A tryptophan sits in a loop of the ubiquitin-like modifier HUB1, next to a tyrosine and flanked by lysines. That loop, a nearby arginine and a few strand residues form the site for a helical minibinder of 91 residues.

The target: MKALPPKRPIQYNLIEVEVNDRLGKKVRVKCSPSDTVGDFKKLVAAQIGTDPKKVILKKWYKEYKDHITLDDYEIHNGMNLELYYR

The starting binder: SSEEEALKALKALGMYIVDNELPVPEYVKDLFSEARMEFERNGGRPNYEKWRKAFEKLAEVFGIDVSKLDLSEEFDIREVAERLLELIKSQ

Co-folded model of the target and the binder:
């Protein structure tokens, strides 16, 4: 009789990441540190109504590559990323 | 254009920091990102208050005396970026 977890034994480590576009619009997007940048771009695109393949994310001259996770890039809760379009 | 020259100088400064793995706090990077994106959005019309704050905080990160930068009311972004890069390199 092993309870699983209260149904919440697994901790969900959700964060909010802000993206700032060239029109000055700032959007907060909930995500997981385990998401890849590509997964995150899909979340961003869904929220702002654009094609995720057009989304480019940068911070201070560094472009974030799709296959690397947010956690591997050390992207934290509350961080702001620069949004550009391909 | 003056916008292009300023952006080029800012890029040289930023790339030097990135290429040499010099630590810069995230909030300082955010100041530059916001100032630059607004600058680009407005056709190169600077928000001098945002740029001043960004440059002051970056200088502070490297222990550079802010008085060595010409941060007058409508300062030249290109000149300050170039000057700050020179000062960082001289350390």
């Amino acid at each position: 009789m092993k309870a699983l977890p209260p149904k919440r034994p697994i901790q969900y480590n959700l964060i909010e990441v802000e993206v700032n576009d060239r029109l000055g619009k700032k959007v907060r997007v909930k995500c997981s540190p385990s998401d890849t940048v590509g997964d995150f771009k899909k979340l961003v695109a869904a929220q702002i109504g654009t094609d995720p393949k057009k989304v480019i994310l940068k911070k201070w001259y560094k472009e974030y590559k799709d296959h690397i996770t947010l956690d591997d890039y050390e992207i934290h809760n509350g961080m702001n990323l620069e949004l550009y379009y391909r | 254009s003056s916008e292009e020259e300023a952006l080029k100088a800012l890029k040289a400064l930023g790339m030097y920091i990135v290429d040499n793995e010099l630590p810069v706090p995230e909030y300082v990077k955010d100041l530059f990102s916001e100032a630059r994106m607004e600058f680009e959005r407005n056709g190169g019309r600077p928000n001098y208050e945002k740029w001043r704050k960004a440059f002051e905080k970056l200088a502070e990160v490297f222990g550079i005396d802010v008085s060595k930068l010409d941060l007058s009311e409508e300062f030249d972004i290109r000149e300050v970026a170039e000057r700050l890069l020179e000062l960082i390199k001289s350390q």

Every structure and outcome here is computed, with verdicts coming from a prediction of the interface and none from an assay.

The binder's second helix supplies most of the starting contacts, while the first and third reach the target's aromatic loop. Swaps are always in the binder, and each mutant is built on and compared with the reference, the best design so far.

## Mutant 1: F32->D

F32, in helix 2, rests against the target's W60. Suppose it becomes aspartate. Would that be an upgrade for predicted binding?

Result: No, a downgrade. The mutant has no reliable pose. Aspartate probably loses out by putting a small, charged group where a ring met the tryptophan.

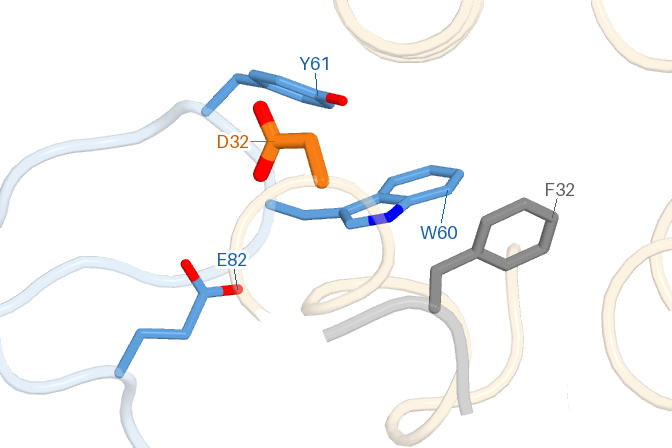
F32->D laid onto the earlier pose near the target's W60, Y61 and E82, with the old side chain gray, the new one orange and target residues blue. In every panel, a dashed line is a polar contact in that particular model; the text counts only contacts that most of the models share.

## Mutant 2: D30->G + S33->N

In helix 2, D30 forms a salt bridge with the target's K59, and S33 nestles against its E82 with a hydrogen bond. What would you expect these swaps to do to binding?

Result: Probably weaken it. No dependable pose emerges. Glycine removes a charge and tends to destabilize helices, while asparagine may crowd the serine's spot. Either could be responsible.

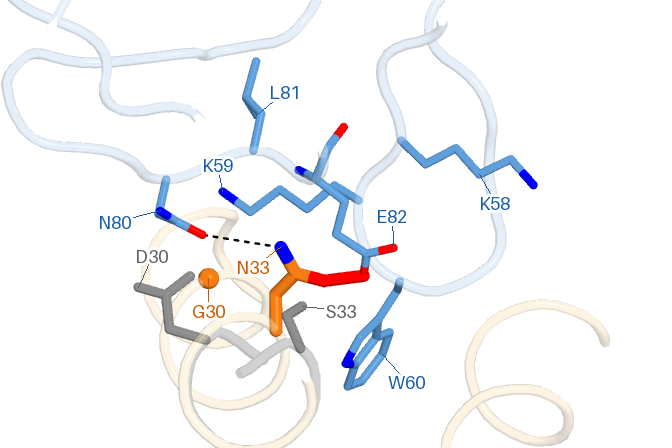
D30->G + S33->N, with target residues including K59, W60 and E82.

## Mutant 3: E40->Q

E40, farther along helix 2, only grazes the target's R22 and Y84. Which is predicted to bind more tightly, the glutamine mutant or the reference?

Result: Neither; they look equivalent. The charge seems to matter little at this stage, although the mutant's pose is too uncertain to say much. E40 stays.

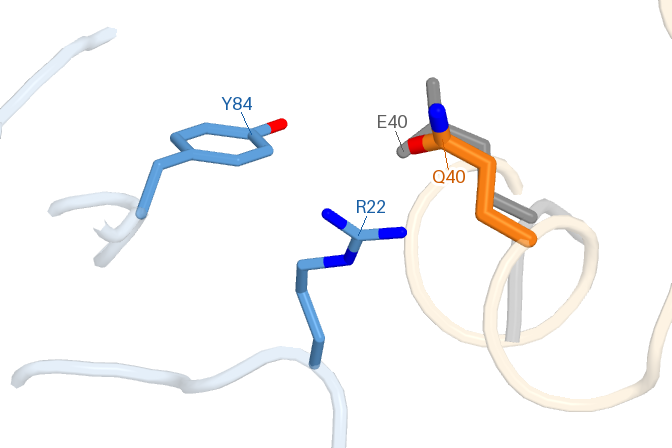
E40->Q beside the target's R22 and Y84.

## Mutant 4: E34->A + R36->A

E34 brushes the target's K26. R36, also in helix 2, makes a salt bridge with the target's E82 and a hydrogen bond to its Y84. For predicted binding, is the double alanine an improvement or a regression?

Result: A regression. Its placement is uncertain. Losing the well-connected arginine is the likelier cause, but the pair does not isolate it.

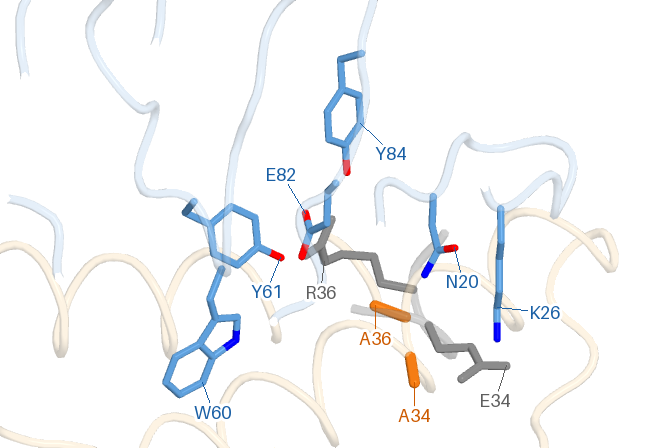
E34->A + R36->A, with target residues including K26, E82 and Y84.

## Mutant 5: E26->S

The binder's E26, early in helix 2, pairs with the target's K59. With serine there, is modelled binding tightened or loosened?

Result: Seemingly neither. Serine finds no lasting partner, and the binder's M37 slips off the target's R22. The salt bridge appears dispensable in this design, perhaps because the binder's D30 also reaches that lysine. The reference is unchanged.

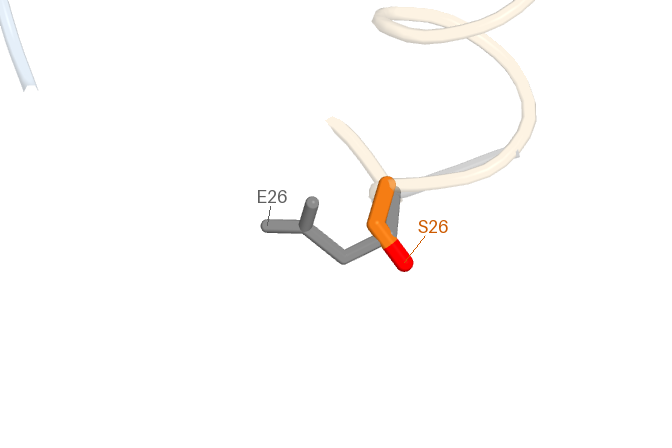
E26->S, with the old binder laid onto the new pose and no target residue close enough to draw.

## Mutant 6: R41->D

R41, late in helix 2, lies against the target's R22 and L23. Would reversing its charge be an upgrade for predicted binding?

Result: Yes, an upgrade. D41 forms a salt bridge with the target's R22, while the binder's M37 loses touch with the target's D21. Turning two neighboring positive charges into an attractive pair likely explains the gain. This becomes the reference.

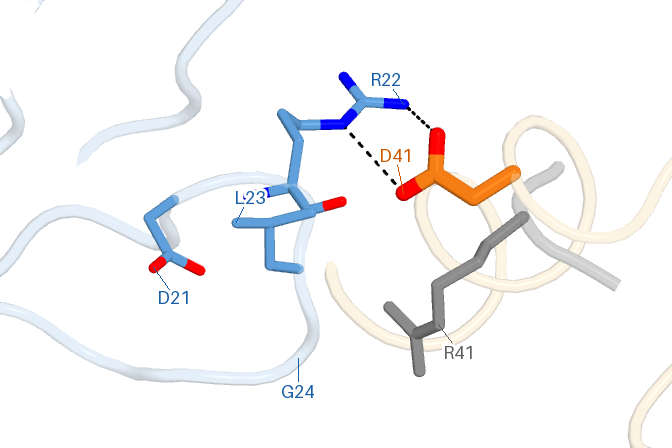
R41->D near the target's D21, R22 and L23.

## Mutant 7: M37->F

M37, in helix 2, fits against the target's N20, R22 and E82. What should phenylalanine do to the expected binding strength?

Result: Probably weaken it. The prediction settles on no clear pose. A flexible methionine can bend around these polar side chains, which a rigid, wider ring may be unable to do.

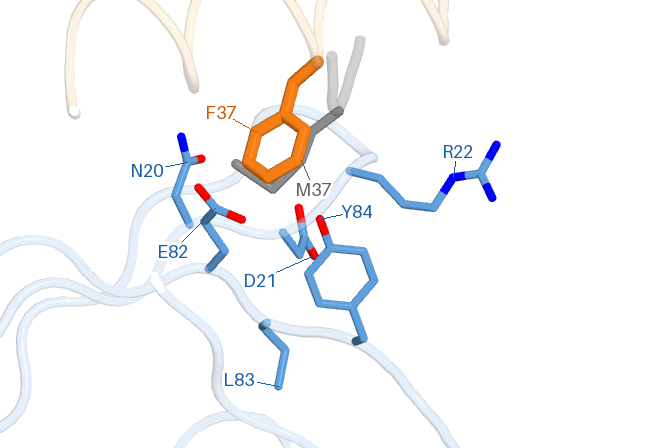
M37->F among target residues including N20, R22 and E82.

## Mutant 8: F32->H

The reference still has F32 against the target's W60. Which is predicted to bind more tightly, a histidine mutant or the reference?

Result: The mutant, by a wide margin. H32 keeps the contact with W60, and the binder's E26 gains a hydrogen bond to the target's H76. Unlike aspartate, histidine retains a flat ring, and its smaller, more polar one may let the helix sit better. The contacts alone do not explain so large a gain. H32 is carried forward.

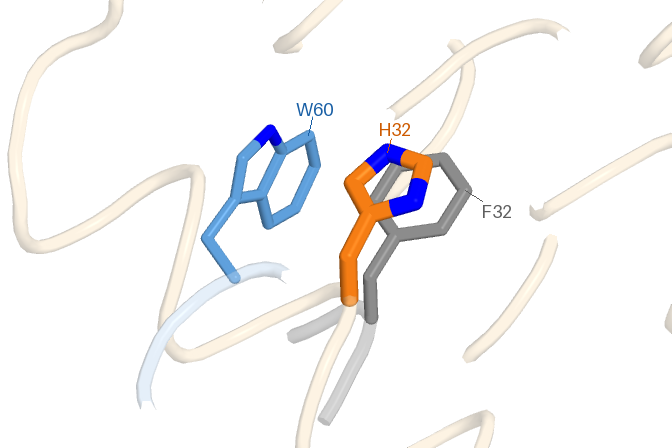
F32->H against the target's W60.

## Mutant 9: K11->Y + E34->Q

K11, in helix 1, leans on the target's Y61, and E34 now has a salt bridge with the target's K26. Is this pair a predicted improvement or a regression?

Result: A large regression. No trustworthy pose remains. Tyrosine may be too bulky beside Y61, and glutamine gives up the charge facing K26, but their effects cannot be separated.

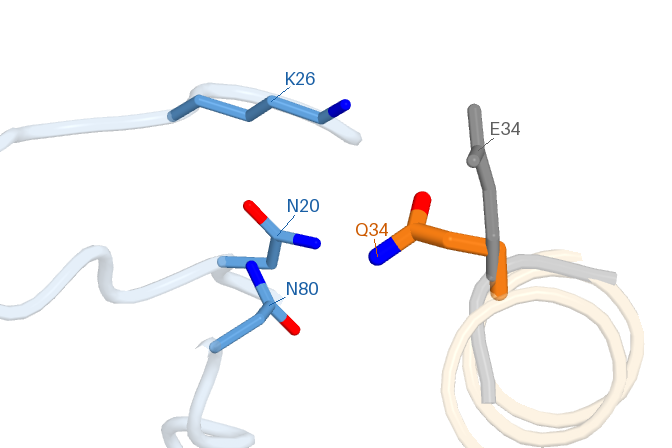
E34->Q near the target's N20, K26 and N80.

## Mutant 10: K11->E + E34->D

Again the starting points are K11 on the target's Y61 and E34 paired with its K26. With an acid at each position, is modelled binding tightened or loosened?

Result: Tightened, by the look of it. E11 still lies against Y61, the shorter D34 only skims K26, and the binder's E40 now rests on the target's Y84. Extra negative charge may suit this lysine-rich site, though neither swap can claim the credit alone. Both enter the reference.

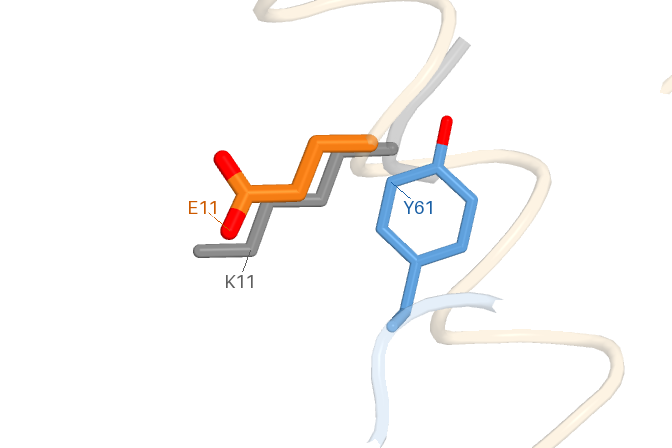
K11->E beside the target's Y61.

## Mutant 11: E26->M + D34->N

The binder's E26 hydrogen-bonds to the target's H76, while D34 has only a glancing contact with the target's K26. Would neutralizing both be an upgrade for predicted binding?

Result: No, a steep downgrade. M26 settles against the target's M79, and N34 holds no steady contact. The new hydrophobic contact apparently cannot make up for the lost hydrogen bond and charges, though either swap may contribute.

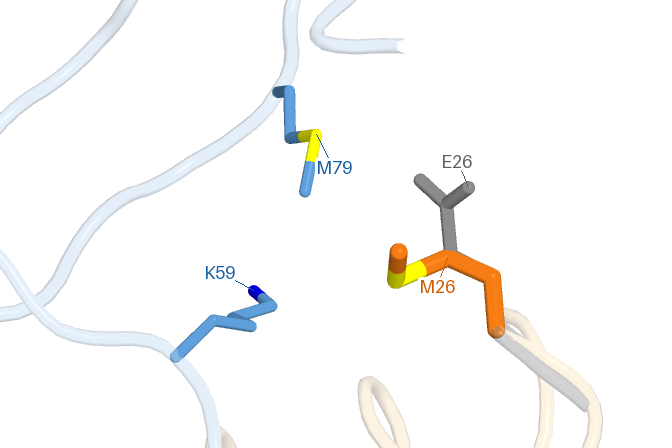
E26->M near the target's K59 and M79, with the old binder laid onto the new pose.

## Mutant 12: R36->F

R36 now hydrogen-bonds to the target's Y61 and Y84 and keeps its salt bridge with E82. What would you expect phenylalanine to do to binding?

Result: Probably weaken it, and sharply. The pose becomes unreliable. A ring might seem at home between tyrosines, but it offers neither charge nor hydrogen bonds, which is likely what this spot needs.

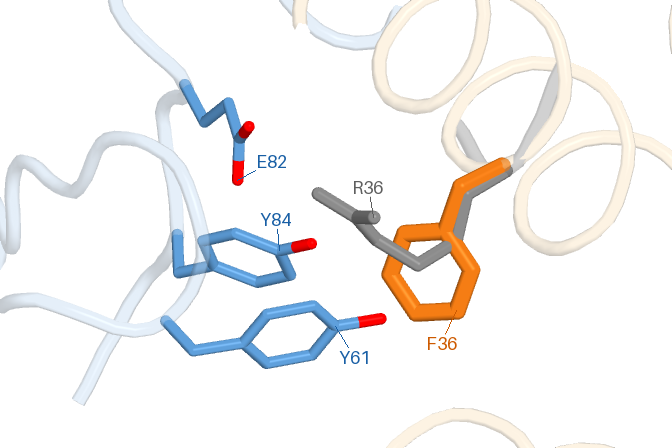
R36->F laid onto the earlier pose, with the target's Y61, E82 and Y84.

## Mutant 13: D41->G

D41 holds a salt bridge with the target's R22. Which is predicted to bind more tightly, the glycine mutant or the reference?

Result: The reference does. G41 hardly reaches R22, and the binder's E40 loses its own salt bridge there, along with its packing on the target's Y84. The binder's M15 picks up the target's Y61, and M37 picks up D21 and Y84, without making up the difference. So the benefit of D41 probably comes from the acid itself, beyond simply removing an arginine.

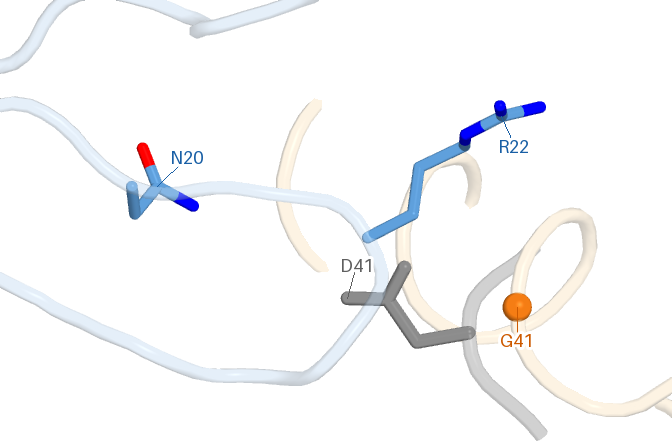
D41->G near the target's N20 and R22.

## Mutant 14: E26->L

This swap changes only the binder's E26, the hydrogen-bond partner of the target's H76. Is leucine a predicted improvement or a regression?

Result: A large regression, with no clear pose. Leucine's side chain cannot hydrogen-bond. Serine was tolerated earlier, but that was before the H76 contact appeared, so the position may have grown more important, or it may dislike hydrophobic bulk.

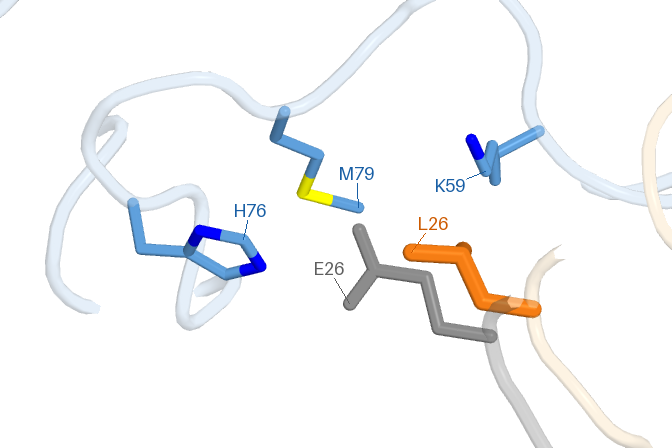
E26->L laid onto the earlier pose, near the target's K59, H76 and M79.

## Mutant 15: E26->L + D30->S

Here the binder's E26, bonded to the target's H76, changes along with D30, the partner of the target's K59. Is modelled binding tightened or loosened?

Result: Greatly loosened, by the look of it. The placement is again uncertain. Leucine alone already caused a large drop, so this says little about S30 except that it offers no rescue.

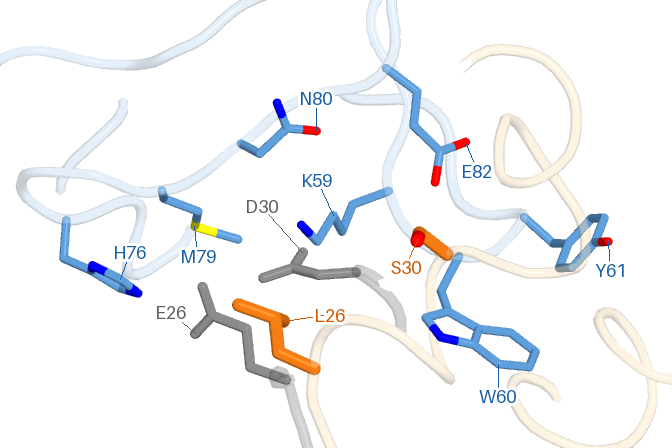
E26->L + D30->S laid onto the earlier pose, with target residues including K59, H76 and M79.

## Mutant 16: E40->H

E40 now forms a salt bridge with the target's R22 and lies against its Y84 with a hydrogen bond. Would histidine be an upgrade for predicted binding?

Result: No, a downgrade. H40 makes no lasting contact, and the binder's D41 also loses R22, although M37 gains the target's D21 and Y84. The neighboring acids seem to support each other's hold on the arginine. Glutamine made little difference earlier, but E40 was scarcely engaged then.

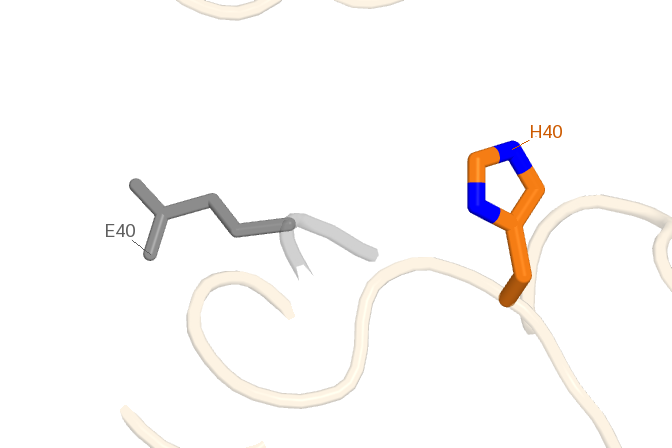
E40->H, with the old binder laid onto the new pose and no target residue close enough to draw.

## The final design

The best design is mutant 10, which carries K11->E + F32->H + E34->D + R41->D. It is predicted to bind far better than the start, and its interface is modelled with confidence.

Its sequence: SSEEEALKALEALGMYIVDNELPVPEYVKDLHSDARMEFEDNGGRPNYEKWRKAFEKLAEVFGIDVSKLDLSEEFDIREVAERLLELIKSQ

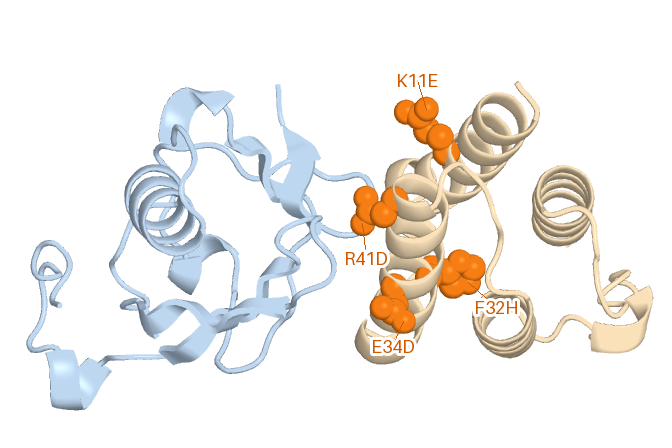
The final complex, with the target pale blue, the binder pale orange and side chains that differ from the start as orange spheres.

## What HUB1 wants from a binder

At the target's aromatic loop, the predictions favor a ring at binder position 32, with histidine well ahead of phenylalanine and aspartate disfavored. The binder's K29 and L58 also cover W60, while its E11 and the backbone of L10 meet Y61.

In the middle of helix 2, they favor an arginine at 36 to link the target's E82, Y61 and Y84, and a flexible methionine at 37. Phenylalanine is one to avoid at either position. The small S33, bonded to the target's E82, is retained, though never tested alone.

Around that center, they favor acids: the binder's E26 for the target's H76, and E40 and D41 for its R22. D30, facing the target's K59, and the E11 and D34 pair fit the pattern, but were only changed alongside other residues. The predictions argue against hydrophobic side chains at 26, histidine at 40, and arginine or glycine at 41.